# Reading a Binder Interface on a Cupin Domain Protein

## The site and the starting binder

The target is a cupin type-2 domain-containing protein from the Terrabacteria group, and the binder is a minibinder of 76 residues. Cupins take their name from a barrel-shaped fold built of β-strands.

Target sequence: MPHTVITDLAETVTIQPGAVVSKVVHRDEDLDISVFGFDAGEALTEHTASRTAIVQVLEGRLRFTADGEDLDAGPGFWLHMTPGTPHALEAVEPTLMLLTLVRPA

Starting binder sequence: MSNFELFEKLKEIAEKYKDYDGVRVEKKPDGTVYMYVENDDLKMKFEPPTFVVERASKKGKELASKILFLFLELLN

Folding the sequences together gives this model.
């Protein structure tokens, strides 16, 4: 099977003033990879996902809430959420976030 | 969720907000679904693989998050 390389995920999305930008940068039968760009103060309100999710921060900082727990999500943050985990997030500063959604077997 | 299912769900959302000026859902010839909202509460563009929320009031943020949640279930 072929492999896929993205040498700089941070270059796939530009943070726009007052905006949330997202882009699907890779998709295959196993998983989806999306990069999100949040300007400072931008947020996603509480929701759940039907798939296993991994959240990582590439640059910046999020206030991330999962299962009612507030988490400080700076560069290097790695969070695994099972399907149905309630979560919300707000960018404390301009932030690039990586979202991996894993397809069920 | 297929592109057909996404189109039907976005049309349902748009019809629910039909008194909401500036809501439009388009199906492209290749089957890809685009959605646009531009009103006092929300300015957003869903043009796969990209989703942008350019401006949102508190009420608009709730709608944008709901739409984004639908897209995350289908974003591929």
């Amino acid at each position: 099977m072929p492999h896929t390389v993205i040498t700089d995920l941070a270059e796939t999305v530009t943070i726009q003033p007052g905006a949330v930008v997202s882009k699907v940068v890779h998709r295959d039968e196993d998983l989806d990879i999306s990069v999100f760009g949040f300007d400072a103060g931008e947020a996603l309100t509480e929701h759940t996902a039907s798939r296993t999710a991994i959240v990582q921060v590439l640059e910046g900082r999020l206030r991330f809430t999962a299962d009612g727990e507030d988490l400080d999500a700076g560069p290097g943050f790695w969070l695994h959420m099972t399907p149905g985990t309630p979560h919300a997030l707000e960018a404390v500063e301009p932030t690039l976030m990586l979202l991996t959604l894993v397809r069920p077997a | 969720m297929s592109n057909f299912e996404l189109f039907e769900k976005l049309k349902e959302i748009a019809e629910k907000y039909k008194d909401y000026d500036g809501v439009r859902v388009e199906k492209k010839p290749d089957g890809t679904v685009y959605m646009y909202v531009e009103n006092d509460d929300l300015k957003m563009k869903f043009e796969p693989p990209t989703f942008v929320v350019e401006r949102a009031s508190k009420k608009g943020k709730e709608l944008a998050s709901k739409i984004l949640f639908l897209f995350l279930e289908l974003l591929n």

Everything below, structures and outcomes alike, is computed by a model rather than measured at the bench, so whether any of these designs really binds is unknown.

The target's site combines nonpolar side chains (V20, V21, V24, F36, L44, L99) with positively charged ones (K23, R27, R51, R103) and a polar loop running from T45 to S50. In the starting model, the binder's strand 4 and the loop before it run beside target residues V20 to V24, sharing backbone hydrogen bonds. The binder's helix 2 covers F36, L44 and H47, and its far end reaches the loop at S50 and R51. Each trial below makes one replacement in the baseline, the best design so far.

## The loop before strand 4 and the first turns of helix 2

Trial 1 is P49L, in the binder's loop just before strand 4. In this binder, P49L is predicted to reduce binding. In the baseline, P49 lies against the target's K23 and V24 and shares a backbone-to-backbone hydrogen bond with V24. The model does not place L49 with confidence, so its contacts cannot be read. Perhaps the larger, more flexible leucine suits this spot less well than compact proline. The baseline stays as it was.

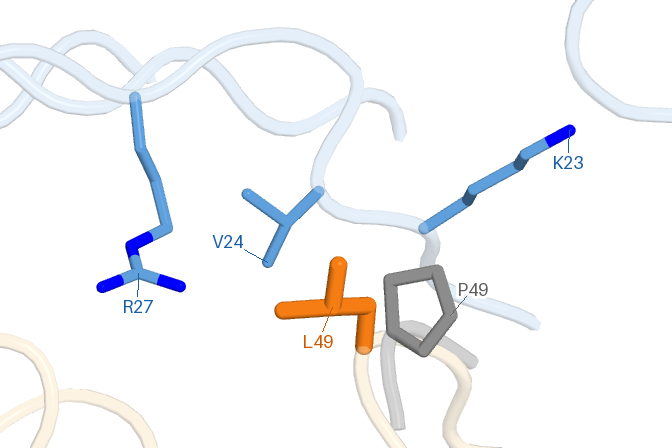
Close-up of P49L, with the old side chain in gray, the new one in orange and target residues K23, V24 and R27 in blue. The close-ups each come from a single predicted structure, whose polar contacts are dashed; the discussion ignores those that don't recur across predictions.

Trial 2 is S65T, on the binder's helix 2. S65T renders the binder far more potent at binding the target, according to the prediction. The S65 side chain makes a hydrogen bond to the backbone of the target's T45. T65 keeps that bond and also touches L44 and H47. Threonine has serine's hydroxyl plus a methyl group, and the added nonpolar contact probably helps. S65T joins the baseline.

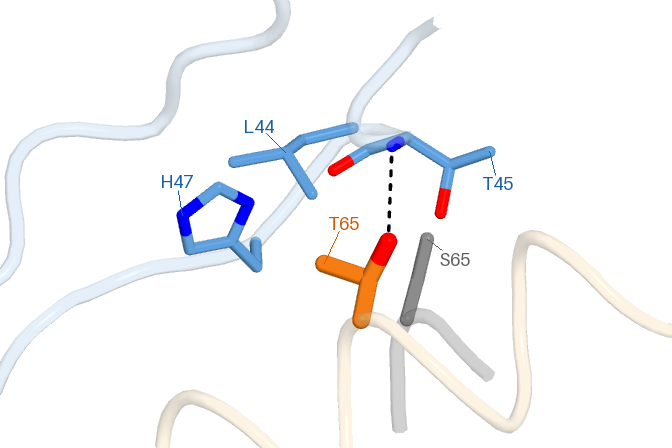
Close-up of S65T with target residues L44, T45 and H47.

Trial 3 is E62K, one turn earlier on helix 2. Our model suggests that E62K does not affect recognition of the target. Both side chains rest against the target's T45, even though the replacement turns a negative charge into a positive one. T45 is uncharged, which may be why the swap matters so little here. E62 is retained in the baseline.

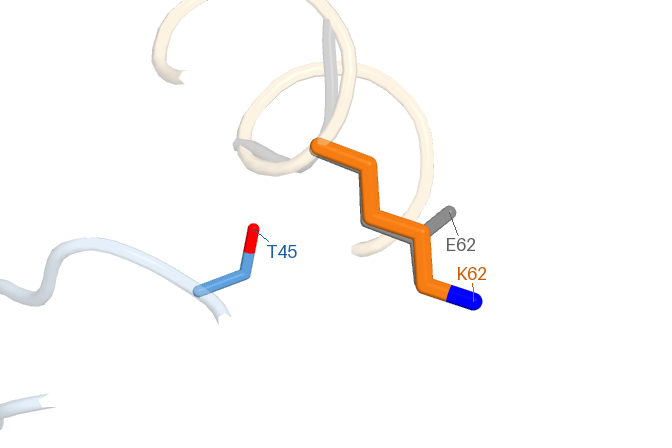
Close-up of E62K with target residue T45.

## The face of helix 2 and its neighboring loop

Trial 4 is T65F, at the helix position already changed once. Following T65F, predicted binding to the target is reduced. F65 still touches the target's L44, but the contact with H47 and the hydrogen bond to T45's backbone are gone. Elsewhere, the binder's F71 gains a contact with V24, while E62 loses T45 and E73 loses its contact with S50 and a hydrogen bond to that residue's backbone. Phenylalanine has no hydroxyl to replace threonine's, which likely contributes. The baseline keeps T65.

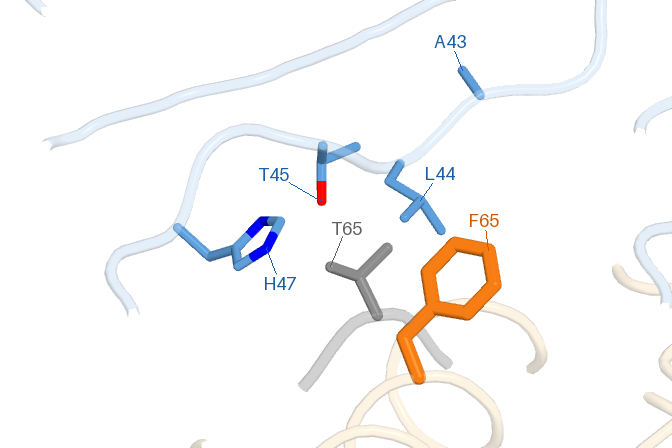
Close-up of T65F with target residues A43, L44, T45 and H47.

Trial 5 is L68F, one turn further along helix 2. The likely effect of L68F is that predicted binding gets weaker. L68 sits against the target's F36 and L44. F68 holds on to F36 but exchanges L44 for S22, a small polar residue. The bulkier ring probably fits this nonpolar patch less well than leucine does. L68 stays in the baseline.

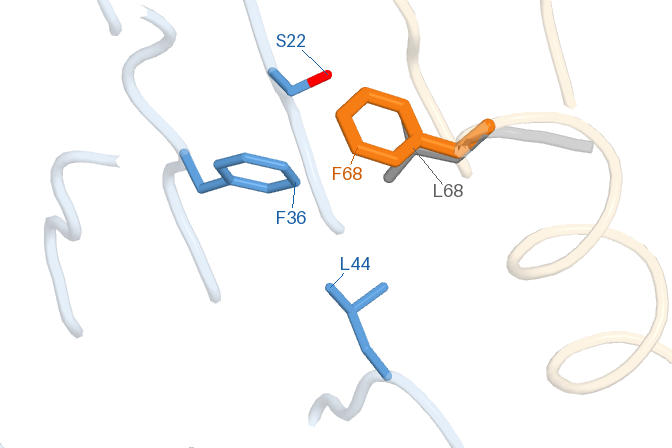
Close-up of L68F with target residues S22, F36 and L44.

Trial 6 is P49I, back in the loop before strand 4. Where P49I is made, this binder's predicted affinity slips a long way. I49 keeps the backbone hydrogen bond with the target's V24 and the contact with K23, but its side chain no longer rests against V24. The surviving bond is evidently not enough, and the compact shape of proline again seems the better fit. The baseline retains P49.

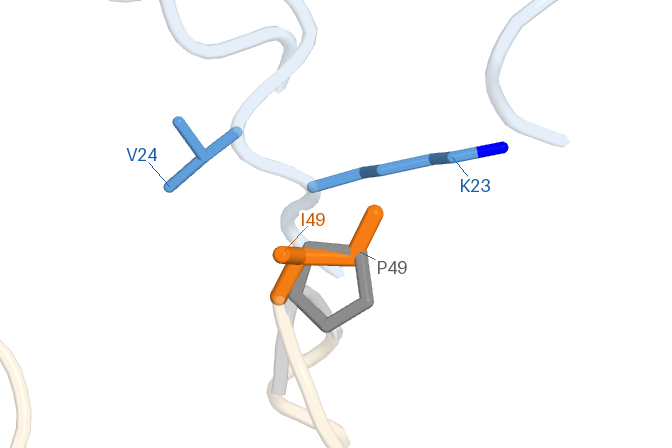
Close-up of P49I with target residues K23 and V24.

## Strand 4 along the target's edge

Trial 7 is T50F, at the start of the binder's strand 4. In this binder, T50F is not predicted to alter binding. T50 only grazes the target's V21, S22 and K23, whereas F50 lies more firmly against K23. That extra contact brings no visible benefit, perhaps because it involves the edge of the site rather than its nonpolar center. T50 remains in the baseline.

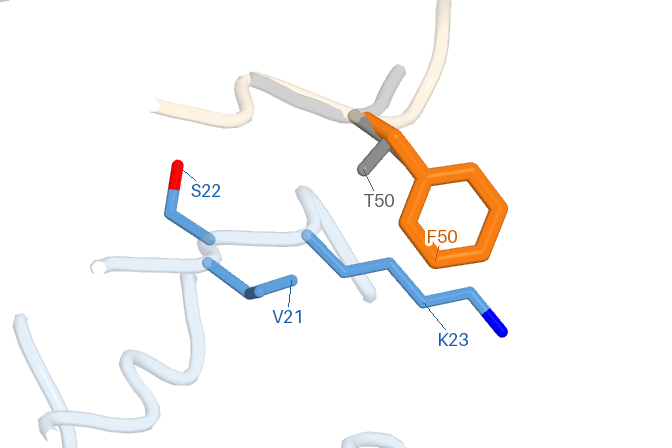
Close-up of T50F with target residues V21, S22 and K23.

Trial 8 is F51I, the next residue along strand 4. F51I renders the binder far more potent at binding the target, again by prediction. At position 51 itself nothing changes: both residues share a backbone-to-backbone hydrogen bond with the target's S22. The differences lie elsewhere. M1, E5 and L6 of the binder now reach R27, with E5 forming a salt bridge, while L68 gives up its contact with L44. Pairing E5's negative charge with R27's positive one may account for part of the gain, but the local contacts do not explain it. F51I joins S65T in the baseline.

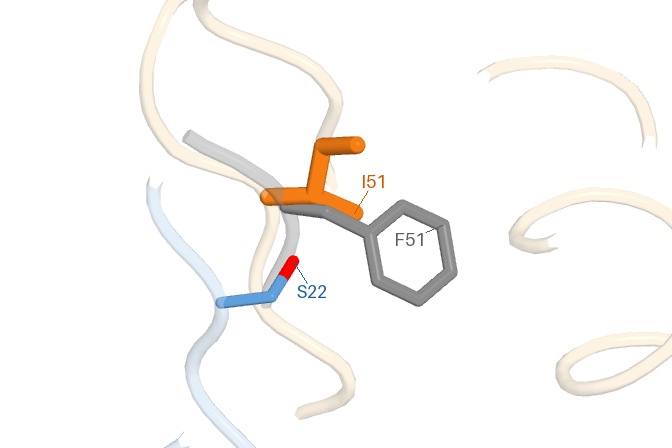
Close-up of F51I with target residue S22.

Trial 9 is V52T, one step further on the same strand. Our model suggests that V52T does not affect recognition of the target. V52 lies against the target's V21; T52 makes only glancing contact with Q16, A19, V20 and V21. The two side chains are similar in size, which may be why the added polarity is tolerated. The baseline keeps V52.

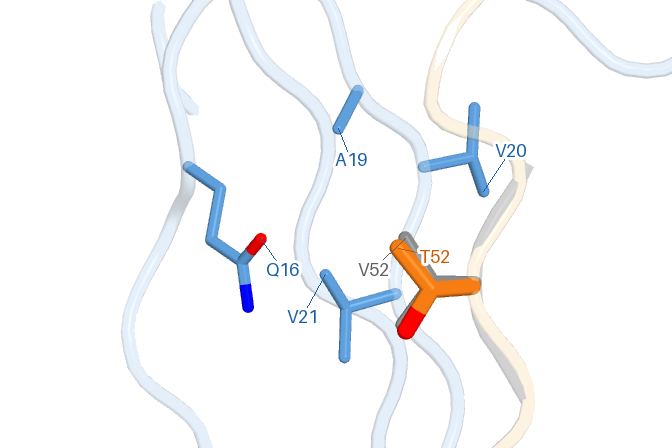
Close-up of V52T with target residues Q16, A19, V20 and V21.

Trial 10 is P48D, in the loop ahead of the strand. Following P48D, predicted binding to the target is reduced. P48 has no lasting contact with the target, while D48 forms a salt bridge with R27. T65 also regains L44, and the backbone of N76 gains a hydrogen bond to R103. Against this, M1, E5 and L6 all lose R27. The new charge pair thus seems to replace an existing one, along with its nonpolar neighbors, rather than add to it. P48 stays.

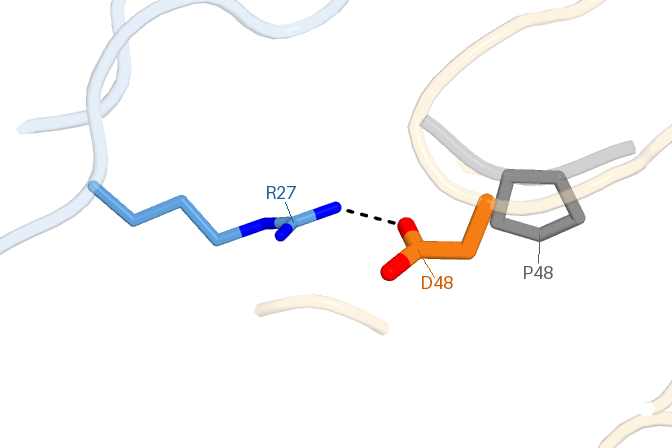
Close-up of P48D with target residue R27.

## Around L44, S22 and S50

Trial 11 is F69L, in the middle of helix 2. The likely effect of F69L is that predicted binding gets much weaker. In the current baseline, F69 spans the target's L44, H47 and L99; L69 keeps only H47. L68 picks up L44, and the backbone of L75 gains a hydrogen bond to R27, but E5 and L6 lose R27 and L72 loses F36. Leucine is smaller and lacks the aromatic ring, so it probably fills this pocket poorly. F69 is kept.

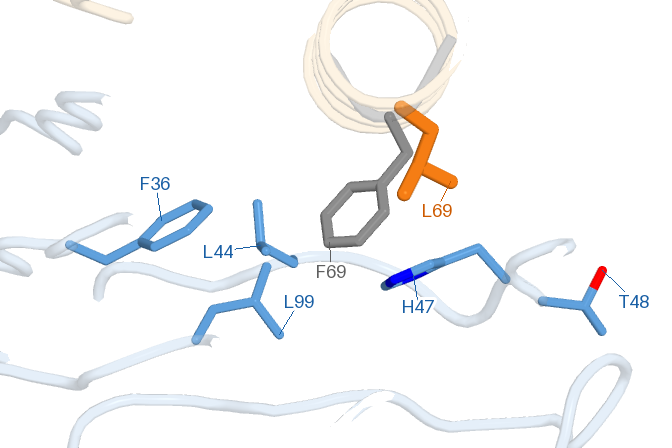
Close-up of F69L with target residues F36, L44, H47, T48 and L99.

Trial 12 is T50G, at the start of strand 4. Where T50G is made, this binder's predicted affinity slips sharply. G50 still brushes the target's S22 and K23 but not V21. The larger changes are remote: M1, E5 and L6 lose R27, while the backbone of L75 gains a hydrogen bond to it. Glycine has no side chain beyond a hydrogen, yet the slight contacts made by T50 hardly explain so large a drop. The baseline retains T50.

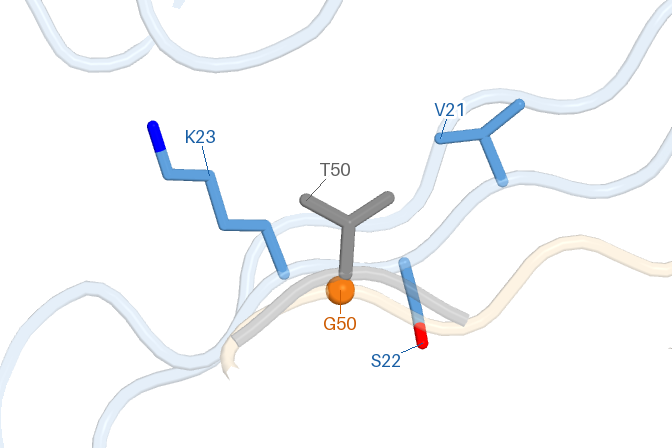
Close-up of T50G with target residues V21, S22 and K23.

Trial 13 is V52I, two residues along. In this binder, V52I is not predicted to alter binding. I52 lies against the target's V21 just as V52 does, and the backbone of I51 gains a further hydrogen bond to S22. Isoleucine is only slightly larger than valine and equally nonpolar, consistent with so small an effect. V52 remains.

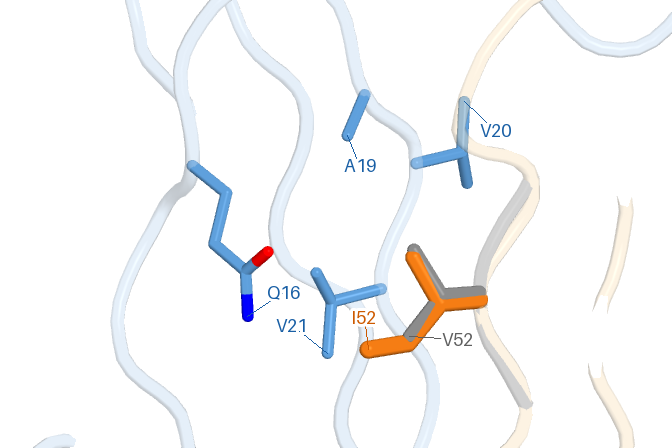
Close-up of V52I with target residues Q16, A19, V20 and V21.

Trial 14 is F69M, again in the middle of helix 2. F69M renders the binder far less potent at binding the target, by the model's prediction. M69 keeps the target's H47 and adds A49, but loses L44 and L99. M1, E5 and L6 also lose R27. Methionine is nonpolar and long, but not aromatic, and it appears unable to stand in for the ring. F69 stays in the baseline.

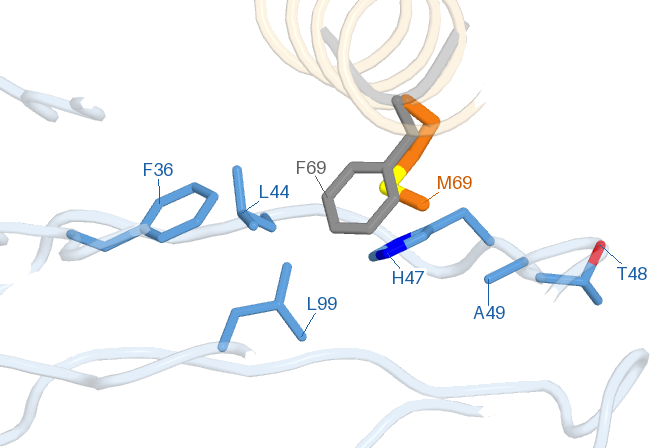
Close-up of F69M with target residues F36, L44, H47, T48, A49 and L99.

Trial 15 is P49Q, in the loop before strand 4. Our model suggests that P49Q strongly hinders recognition of the target. Q49 keeps the backbone hydrogen bond with V24 but loses side-chain contact with both K23 and V24. K61 gains A43, L72 gains L101 and the backbone of L75 gains a hydrogen bond to R27, while M1, E5 and L6 lose that arginine. A polar side chain is probably a poor substitute for nonpolar proline here. P49 is retained.

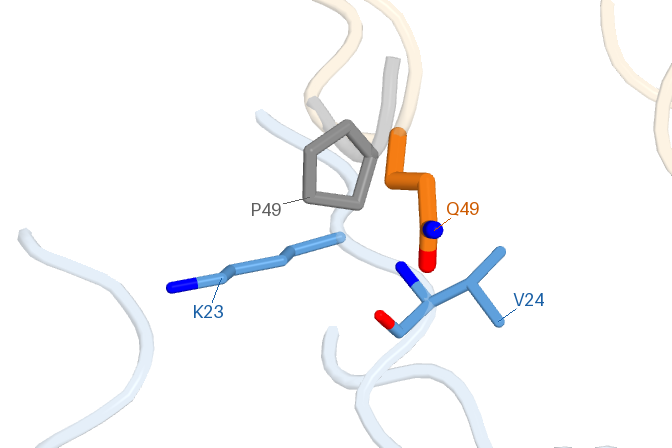
Close-up of P49Q with target residues K23 and V24.

Trial 16 is E73L, near the end of helix 2. Following E73L, predicted binding to the target is greatly reduced. E73 touches the target's A49 and makes hydrogen bonds to both the side chain and the backbone of S50. L73 keeps A49 and adds R51, but both hydrogen bonds vanish. Leucine cannot form them through its side chain, which likely explains much of the loss. The baseline keeps E73.

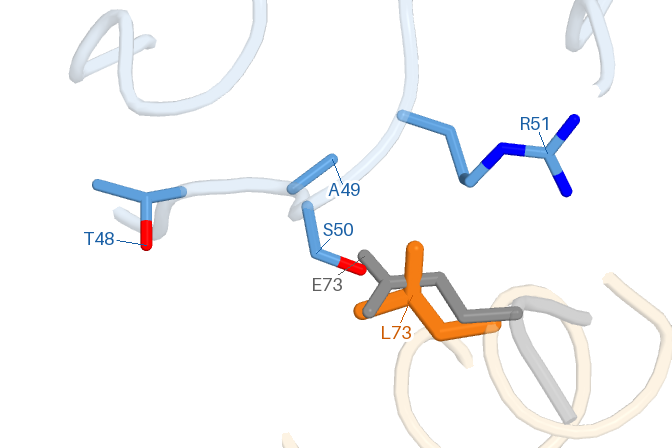
Close-up of E73L with target residues T48, A49, S50 and R51.

## The finished interface

The best design overall is the starting binder with S65T plus F51I, and it is predicted to bind far better than the start.

Final binder sequence: MSNFELFEKLKEIAEKYKDYDGVRVEKKPDGTVYMYVENDDLKMKFEPPTIVVERASKKGKELATKILFLFLELLN

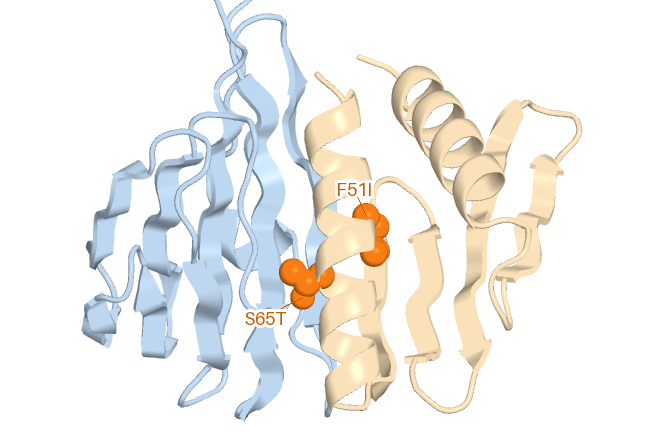
The whole final complex, with the target in pale blue, the binder in pale orange and the side chains that differ from the start shown as orange spheres.

## What this target wants from a binder

The predictions favor a compact, nonpolar proline at binder position 49, against the target's K23 and V24. Leucine, isoleucine and glutamine all fare worse there, and keeping the backbone hydrogen bond with V24 does not rescue the latter two.

On helix 2, position 65 favors a small side chain with both a hydroxyl and a methyl group, able to bond to T45's backbone while touching H47. Position 69 favors an aromatic ring between L44, H47 and L99, since flexible nonpolar chains fall short. Leucine is preferred to phenylalanine at 68, and at 73 a glutamate that can hydrogen-bond to S50 is preferred to a nonpolar residue.

Strand 4 is more forgiving in places. Position 52 accepts valine, threonine or isoleucine, and position 50 accepts threonine or phenylalanine but not glycine. Isoleucine is strongly favored over phenylalanine at 51, for reasons the direct contacts leave open.

The target's R27 appears to welcome the negative charge of E5 beside M1 and L6. That cluster appears with F51I and is lost in several weaker variants, but none of its residues is tested alone, so its own contribution remains uncertain. A second acid at position 48 is best avoided, as it seems to compete for the same arginine.